Q: The target is a Sulfurtransferase TusA family protein from Sedimentibacter, and the binder is an antibody Fv, numbered sequentially along each chain. Which sequences does the discussion start from?

A: The target, possibly one domain of a longer protein, is: MNTVDTCGMSCPQPVLMTKKSLIENPEGIDIIVDNNVAKGNVQRFLKNAGYNAAIIEKGDVTVIEARK
The starting binder, the first parent, is: VH: QVQLPESGPRLVKPSETLSLTCSVSGESISDVLLMWTWIRQHPGKGLEWIGNILATGGTNYSPSLKTRLTISIDTSKNQFYLRLNSATAADTAVYYCARLNPYYSVKTKKHIGLDVWGQGTTVTVSS VL: DIVMTQSPLSLPVTPGEPASISCRSSQSLLRTELYKQLDWYLQKPGQSPQLLIYLASNRASGVPDRFSGSGSGTYFTLKISRVEAEDVGVYYCMQSYRPPYTFGQGTKVEIK

Co-folded model of the target and the binder:
Amino acid sequence: MNTVDTCGMSCPQPVLMTKKSLIENPEGIDIIVDNNVAKGNVQRFLKNAGYNAAIIEKGDVTVIEARK
Amino acid sequence: QVQLPESGPRLVKPSETLSLTCSVSGESISDVLLMWTWIRQHPGKGLEWIGNILATGGTNYSPSLKTRLTISIDTSKNQFYLRLNSATAADTAVYYCARLNPYYSVKTKKHIGLDVWGQGTTVTVSS
Amino acid sequence: DIVMTQSPLSLPVTPGEPASISCRSSQSLLRTELYKQLDWYLQKPGQSPQLLIYLASNRASGVPDRFSGSGSGTYFTLKISRVEAEDVGVYYCMQSYRPPYTFGQGTKVEIK
């Protein structure tokens, strides 16, 4: 599964990266975020775009698995 | 064939501002995923990351330089810039611009990392 | 800041023999099992650095298969299976896990 790393980036960059990566990989991607604002914004974007988002906490980062 | 030539004055007097331009050719600087990066190398020393900028204007700066550092971008000129105020002899270095690619794509086969570097420009800060 | 420590700092090698360089980080660089934010660069004499290995183990385009990377967490290794004269230069590891991004001190590889 293709993965996009958004760590170290501020709003709106994590959502922009997610959107662009999903255009290239519409079946789904994994998104790595390092803060709760990015987590919430990416989750809301995915829901509005018709993806299910599974949340996996990995220490100081969160992996969001986006799947149709 | 992406190229990142650096340009600017090679001699800077102490207390003045060190200013460099990176001119990007072979691709558009407007890609929101790419991080446009400044790195320097002091004489006889290793590499030091200075900071980066996104096409949208977002920056990250090295904490040791942050109070003197401005990185800016002009997408219409396909250029990004380094300004380092209050230069001292400790700022003497070779300065590189580089492209930092933060994402992996099987389809496009892009390489995560600093995958394109400029040739470097030597800046000397001296009386 | 994440401190990157390379060993050895100087590595004289005989052409045709293997070489190995290690890089340790003061914190884990693991995002996921597939995403280890450690890259390797080579700076040949008089040149800009060039990317060799990204995400700990993936060769950049045009890099010969005698170069390989491995490692996870806080310990990473670059190996050259058979050193050639064109491999001389300074090798740097770099973490892109968290700003400020940091390089190791460099390992100078020279033919002996």
Every structure and every verdict on binding here is computed from predicted models; nothing has been measured.

Q: The first trial pairs two heavy-chain edits, D31Y in CDR-H1 and P102E in CDR-H3. Do they disrupt the binder's association with the target?

A: Yes, association is predicted to be disrupted, and the parent stays as it is. D31Y trades a negative charge for an aromatic ring, while P102E puts a negative charge where a rigid, uncharged proline was. The model settles on no reliable placement before or after, so there are no contacts to explain the loss, and neither edit can be singled out.

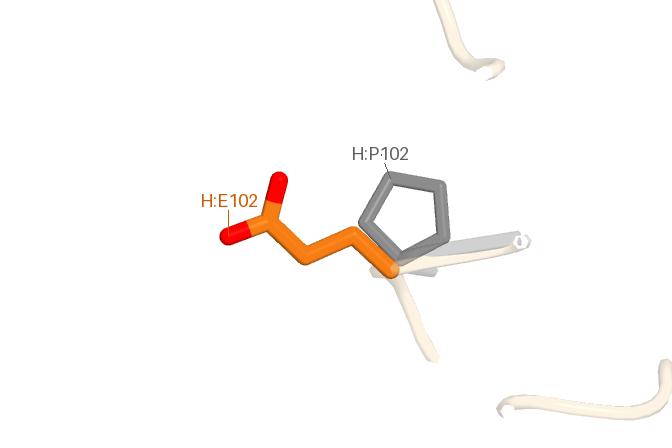
Heavy-chain P102E, with the old side chain in gray and the new one in orange; target residues would be blue, but none is close enough to be drawn. Throughout, dashed lines are the polar contacts of just the one model drawn; the text counts only contacts that most of the models share.

Q: The second trial joins heavy-chain K107E, in CDR-H3, to light-chain R31W, in CDR-L1. Does the pair undermine what the parent already does well against the target?

A: Yes, it is predicted to undermine it, so the parent is kept. Both edits remove a positive charge: K107E reverses it, and R31W replaces it with a large aromatic ring. Again neither model gives a trustworthy interface, so the cause stays open and the blame can't be divided.

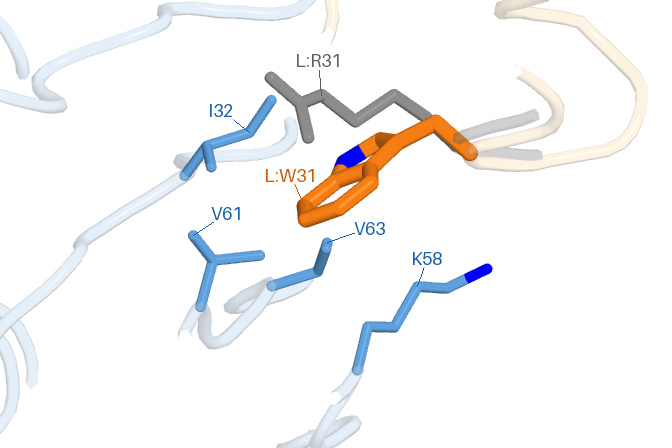
Light-chain R31W, old side chain gray and new one orange, near target residues I32, K58, V61 and V63.

Q: The third trial is a single edit, heavy-chain Y103L in CDR-H3. Does the variant outperform the parent at binding?

A: Yes, it is predicted to outperform it, and it becomes the new parent. Y103 had no dependable contact in the model, whereas L103 rests against the target's V4. A likely reason is that leucine, greasy and without tyrosine's hydroxyl, suits a hydrophobic neighbour such as valine. The binder now has a defined predicted pose, so later edits can be judged against real contacts.

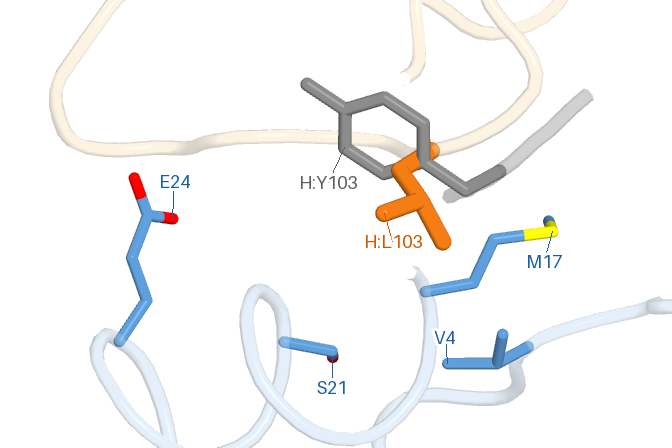
Heavy-chain Y103L, with target residues V4, M17, S21 and E24.

Q: From that parent, the next trial combines heavy-chain L33Y, in CDR-H1, with light-chain R31K. Does the pair favour binding or disfavour it?

A: Neither, by prediction: the two binders rank about the same, and the parent stays. L33 lies against the target's M17 and K20; Y33 keeps both, adds S21, and its side chain hydrogen-bonds to the backbone of S21. R31 forms a salt bridge, a pairing of opposite charges, with the target's D5 and also touches D5, C7 and I32. K31 keeps that salt bridge, along with C7 and I32, and reaches V61. The level result probably reflects the positive charge kept beside D5, though a gain from one edit could be hiding a loss from the other.

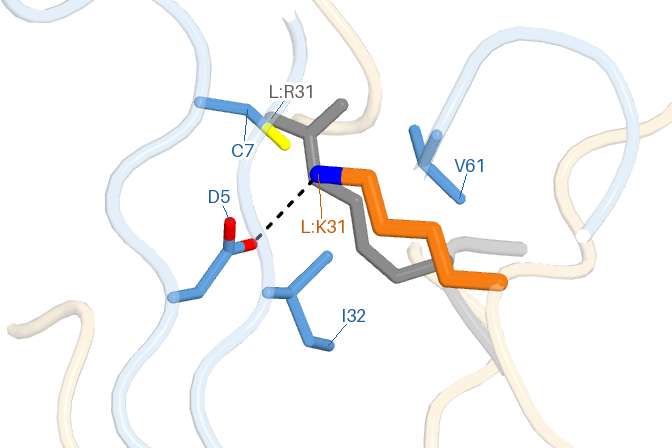
Light-chain R31K, with target residues D5, C7, I32 and V61.

Q: Next comes heavy-chain Y104L, in CDR-H3, alone. If the variant were made, would it lose grip on the target?

A: Yes, its grip is predicted to loosen, and the parent is retained. That is surprising from the contacts. Y104 makes only slight contact with the target's N2, while L104 lies against T3 and D5 and shares a backbone-to-backbone hydrogen bond with T3. Its neighbour S105 also gains contact with N2. The listed contacts improve while the ranking falls, so they don't explain this result.

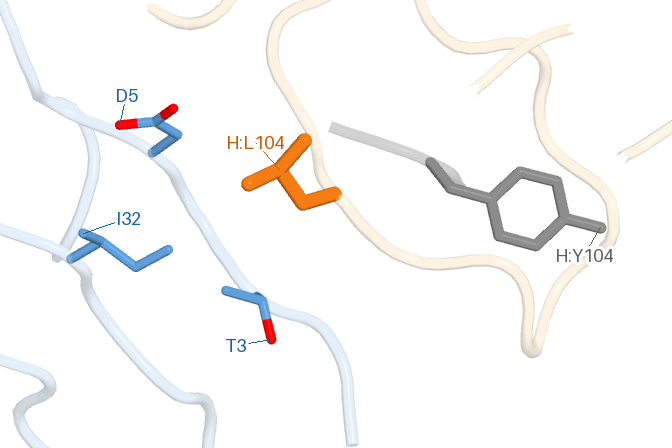
Heavy-chain Y104L, with target residues T3, D5 and I32.

Q: The following trial sets heavy-chain S105N, in CDR-H3, beside light-chain Y35F, in CDR-L1. Weaker or stronger: the binder with both edits?

A: Weaker, by prediction, so the parent carries on. S105 has no steady contact in the parent, and N105 gains a hydrogen bond to the target's E24. Y35 touches T3, D5 and I32, and F35 touches the same three. The contacts therefore look no poorer. What F35 lacks is the hydroxyl of tyrosine, which may matter, but this trial alone can't separate the two edits.

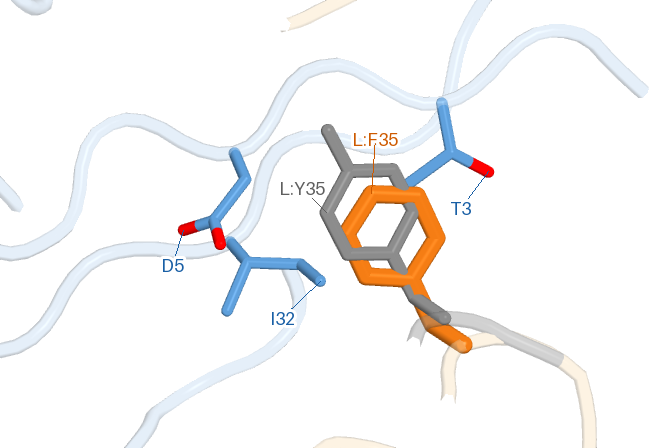
Light-chain Y35F, with target residues T3, D5 and I32.

Q: Now light-chain T32S, in CDR-L1, on its own. Does it disrupt the binder's association with the target?

A: Yes, association is predicted to be disrupted, and the parent is unchanged. T32 sits against the target's I32, and with S32 the model no longer offers a dependable pose. Serine is threonine without its methyl group, so the likely reason is a loss of greasy surface facing an isoleucine.

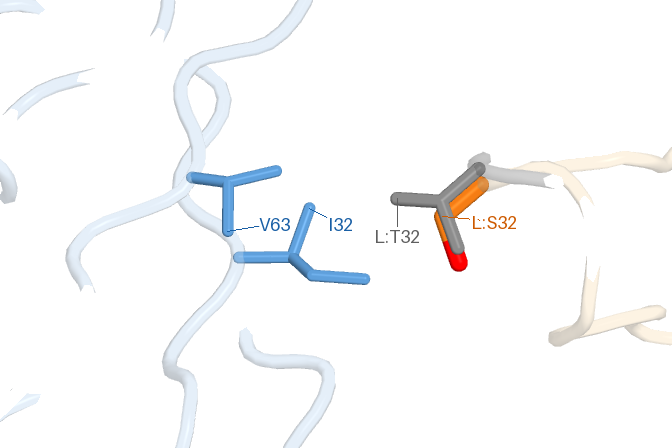
Light-chain T32S, with target residues I32 and V63.

Q: The next trial changes two CDR-H1 residues, heavy-chain V32Y and M35L. Does the pair undermine what the parent already does well against the target?

A: Probably yes, according to the prediction, which is less sure here; the parent remains. V32 hydrogen-bonds through its backbone to the target's Q13 and lies against L16. Y32 keeps only a faint touch on Q13. M35 contacts M9, and so does L35. The visible loss is thus at position 32, where bulky tyrosine may fit poorly, but the trial doesn't isolate it.

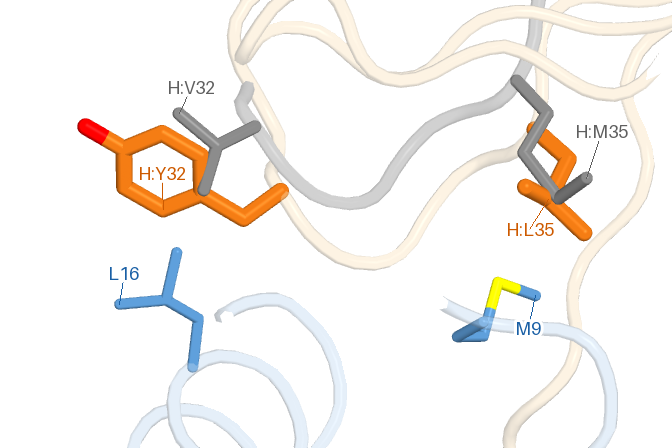
Heavy-chain V32Y and M35L, with target residues M9 and L16.

Q: Heavy-chain S105K, in CDR-H3, is then tried with light-chain R31M. Does this variant outperform the parent at binding?

A: No, it is predicted to underperform, and by a wide margin, so the parent is kept. S105 has no steady contact to lose. R31 does: its salt bridge with the target's D5 and its packing on D5, C7 and I32. Methionine is long and flexible but uncharged, so it can't replace the salt bridge. That is the likelier reason, although K105 may contribute, and the variant's own pose is too uncertain to read.

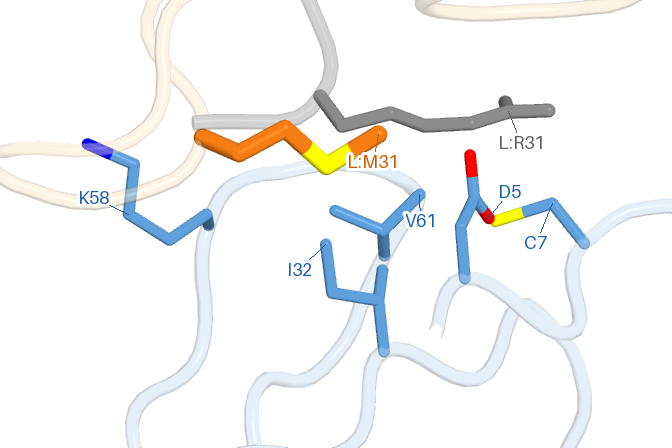
Light-chain R31M, with target residues D5, C7, I32, K58 and V61.

Q: What about heavy-chain V32I, in CDR-H1, together with light-chain R31V? Does the pair favour binding or disfavour it?

A: It disfavours it strongly, by prediction, and the parent holds its place. V32I is a mild change, adding one carbon to the residue that meets Q13 and L16. R31V is drastic, putting a short, uncharged side chain where the arginine pairs with the target's D5. The lost charge is the more plausible cause, but the edits come together and no reliable pose shows their effects.

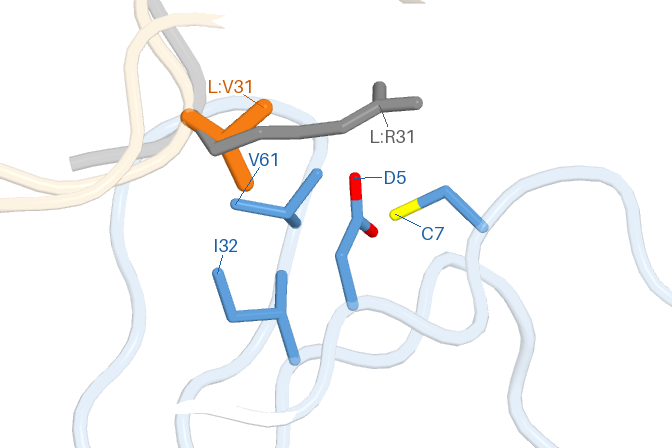
Light-chain R31V, with target residues D5, C7, I32 and V61.

Q: Light-chain R31S is next, with nothing else changed. If the variant were made, would it lose grip on the target?

A: Yes, its grip is predicted to loosen greatly; the parent stays. Here position 31 is tested alone. Serine is polar but small and uncharged, so it can neither form the salt bridge with D5 nor cover C7 and I32 as arginine does. The model finds no dependable pose for it. The inference is that polarity is not enough at this spot, and that the positive charge counts.

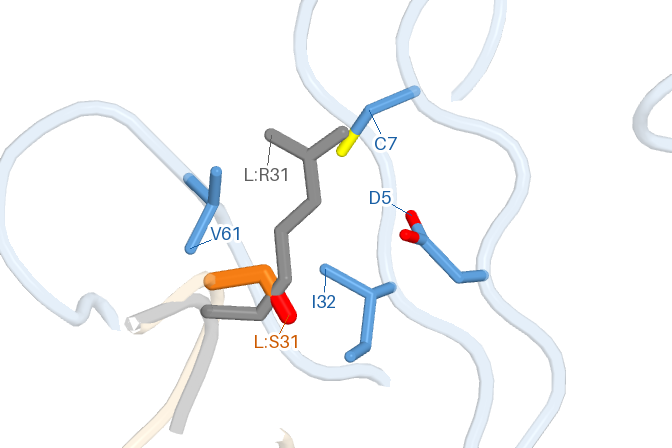
Light-chain R31S, with target residues D5, C7, I32 and V61.

Q: Then heavy-chain V32E, in CDR-H1, is paired with light-chain T32W, in CDR-L1. Weaker or stronger: the binder with both?

A: Much weaker, by prediction, so the parent is retained. V32E puts a negative charge against the greasy side chain of the target's L16. T32W replaces a small residue beside I32 with the largest side chain of all. Either could plausibly do harm, the first through polarity and the second through bulk. With no trustworthy pose, their shares can't be told apart.

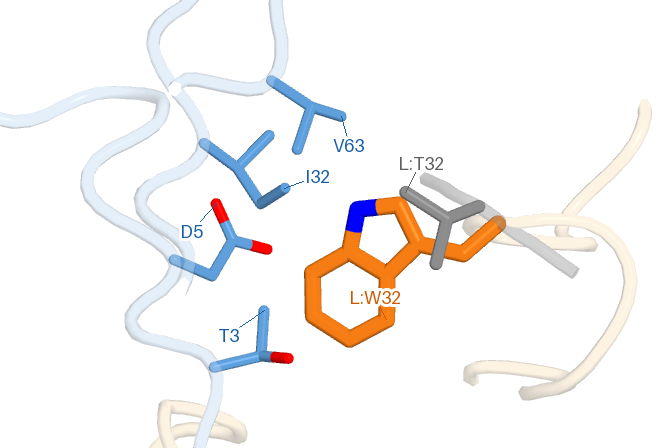
Light-chain T32W, with target residues T3, D5, I32 and V63.

Q: Light-chain Y35F returns, this time alone. Does it disrupt the binder's association with the target?

A: Yes, association is predicted to be disrupted, and the parent is unchanged. This isolates the edit seen earlier beside S105N. F35 touches T3, D5 and I32 just as Y35 does, so the ring's packing survives. The only chemical difference is the hydroxyl, which therefore seems to be worth keeping, although the model lists no hydrogen bond from it to the target.

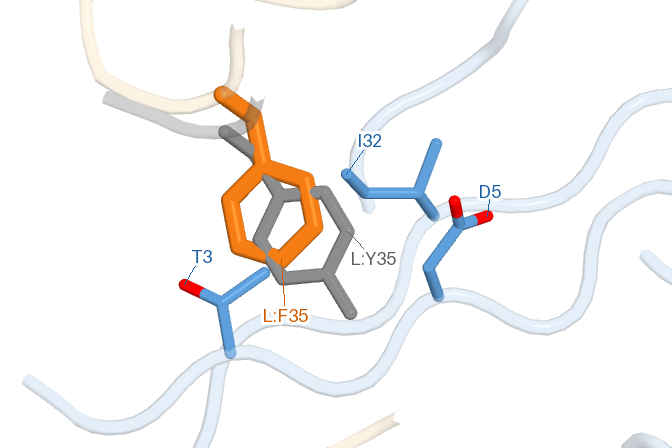
Light-chain Y35F by itself, with target residues T3, D5 and I32.

Q: The next trial takes heavy-chain L103 back to tyrosine, L103Y, and adds light-chain R31E. Does the pair undermine what the parent already does well against the target?

A: Yes, it is predicted to undermine it severely, and the parent stays. L103Y undoes the edit that brought contact with V4. R31E turns a positive charge into a negative one facing the target's D5, so attraction should become repulsion. Both changes could hurt, and without a reliable pose their effects can't be separated.

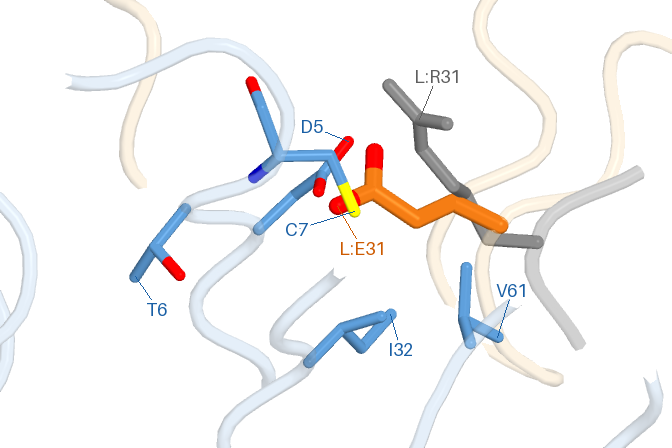
Light-chain R31E, with target residues D5, T6, C7, I32 and V61.

Q: Heavy-chain L33F, in CDR-H1, is now combined with light-chain R31S. Does this variant outperform the parent at binding?

A: No, it is predicted to underperform by a wide margin, so the parent is kept. R31S has already proved very costly alone in the predictions, which is enough to account for the drop. L33 lies against M17 and K20, and whether phenylalanine would serve there remains unknown, since no dependable pose shows it.

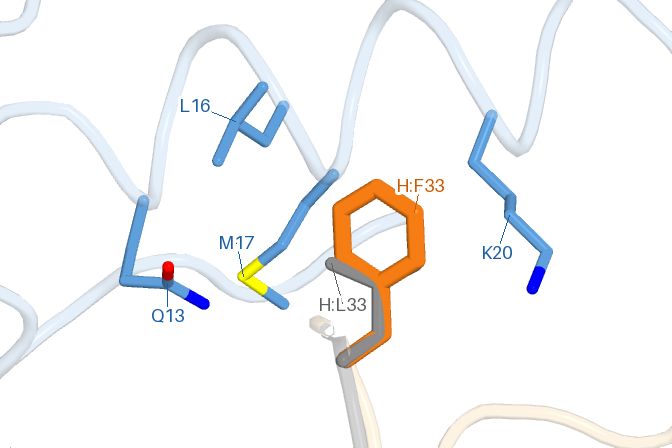
Heavy-chain L33F, with target residues Q13, L16, M17 and K20.

Q: Next, heavy-chain V106S, in CDR-H3, is joined to light-chain Q37R, in CDR-L1. Does the pair favour binding or disfavour it?

A: It favours it, with a large predicted gain, and this binder becomes the new parent. Q37 hydrogen-bonds to the target's D5, and R37 replaces that with a salt bridge, so D5 now faces two arginines. V106 has no steady contact, and S106 only brushes E24. Elsewhere, heavy-chain L103 adds M17 and K20 to its contacts. The added charge beside D5 is a reasonable explanation, but V106S is not ruled out as a contributor.

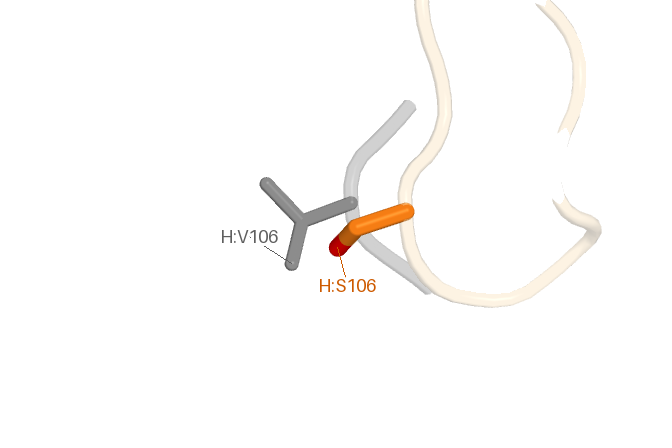
Heavy-chain V106S, with no target residue close enough to be drawn.

Q: From this parent, two neighbours in CDR-H3 change together, heavy-chain P102A and L103K. If the variant were made, would it lose grip on the target?

A: No, its grip is predicted to tighten, and it becomes the parent. L103 touches V4, M17 and K20. K103 gives those up for a salt bridge with the target's E24, a hydrogen bond to N25 and contact with S21. P102 lies against M17, while A102 only grazes T3, V4, D5 and M17. The pose also shifts: heavy-chain V32 gains L16 and K20, and L33 lets go of L16. Pairing lysine with a glutamate probably helps, though P102A and the shift may share the credit.

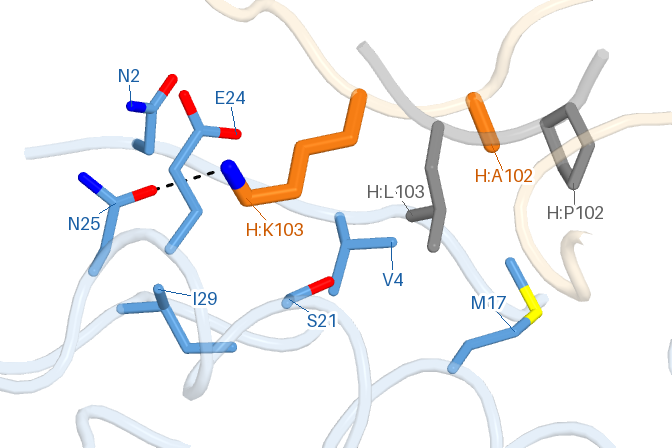
Heavy-chain P102A and L103K, with target residues N2, V4, M17, S21, E24, N25 and I29.

Q: Which design is best overall, and how does it compare with the start?

A: It is the binder from that last trial, carrying heavy-chain Y103K, P102A and V106S and light-chain Q37R relative to the start. It is predicted to bind far better than the starting design, with a confident modelled interface.
Its sequence is: VH: QVQLPESGPRLVKPSETLSLTCSVSGESISDVLLMWTWIRQHPGKGLEWIGNILATGGTNYSPSLKTRLTISIDTSKNQFYLRLNSATAADTAVYYCARLNAKYSSKTKKHIGLDVWGQGTTVTVSS VL: DIVMTQSPLSLPVTPGEPASISCRSSQSLLRTELYKRLDWYLQKPGQSPQLLIYLASNRASGVPDRFSGSGSGTYFTLKISRVEAEDVGVYYCMQSYRPPYTFGQGTKVEIK

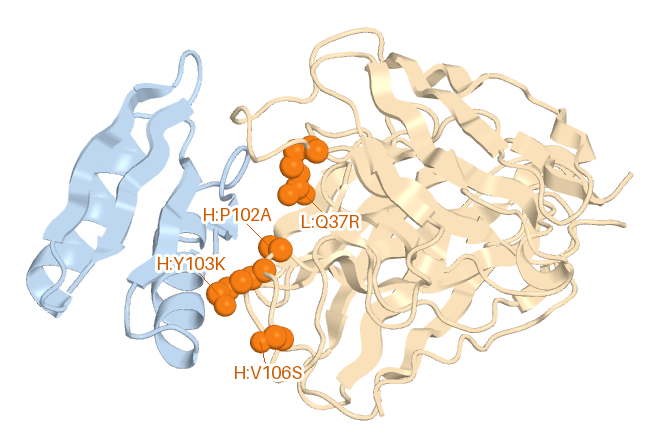
The whole final complex, target pale blue and binder pale orange, with the side chains that differ from the start as orange spheres.

Q: What, then, does this target want from a binder?

A: The predictions favor positive charge around the target's D5. At light-chain position 31, arginine works and lysine appears to hold level, while serine alone fails badly; methionine, valine and glutamate fail badly too, in company with other edits. Arginine at light-chain 37 adds a second salt bridge, in a pair that gains greatly. Beside them, the predictions favor keeping Y35 with its hydroxyl and T32 with its methyl group, next to I32.

On the heavy chain, V32, L33 and M35 lie along Q13, L16, M17, K20 and M9, which suits mostly greasy side chains. Every replacement tried at V32 sits in a losing pair, so keeping valine is the cautious reading, not a proven rule. L33 may tolerate tyrosine. At position 103, leucine is favored over tyrosine, and lysine, reaching E24 and N25, does better still alongside P102A. Y104 is best left alone, for reasons the contacts don't show.

What to avoid, on these predictions, is losing or reversing the charge that faces D5, or trimming the small contacts around I32. More contacts do not guarantee a better ranking, as Y104L shows.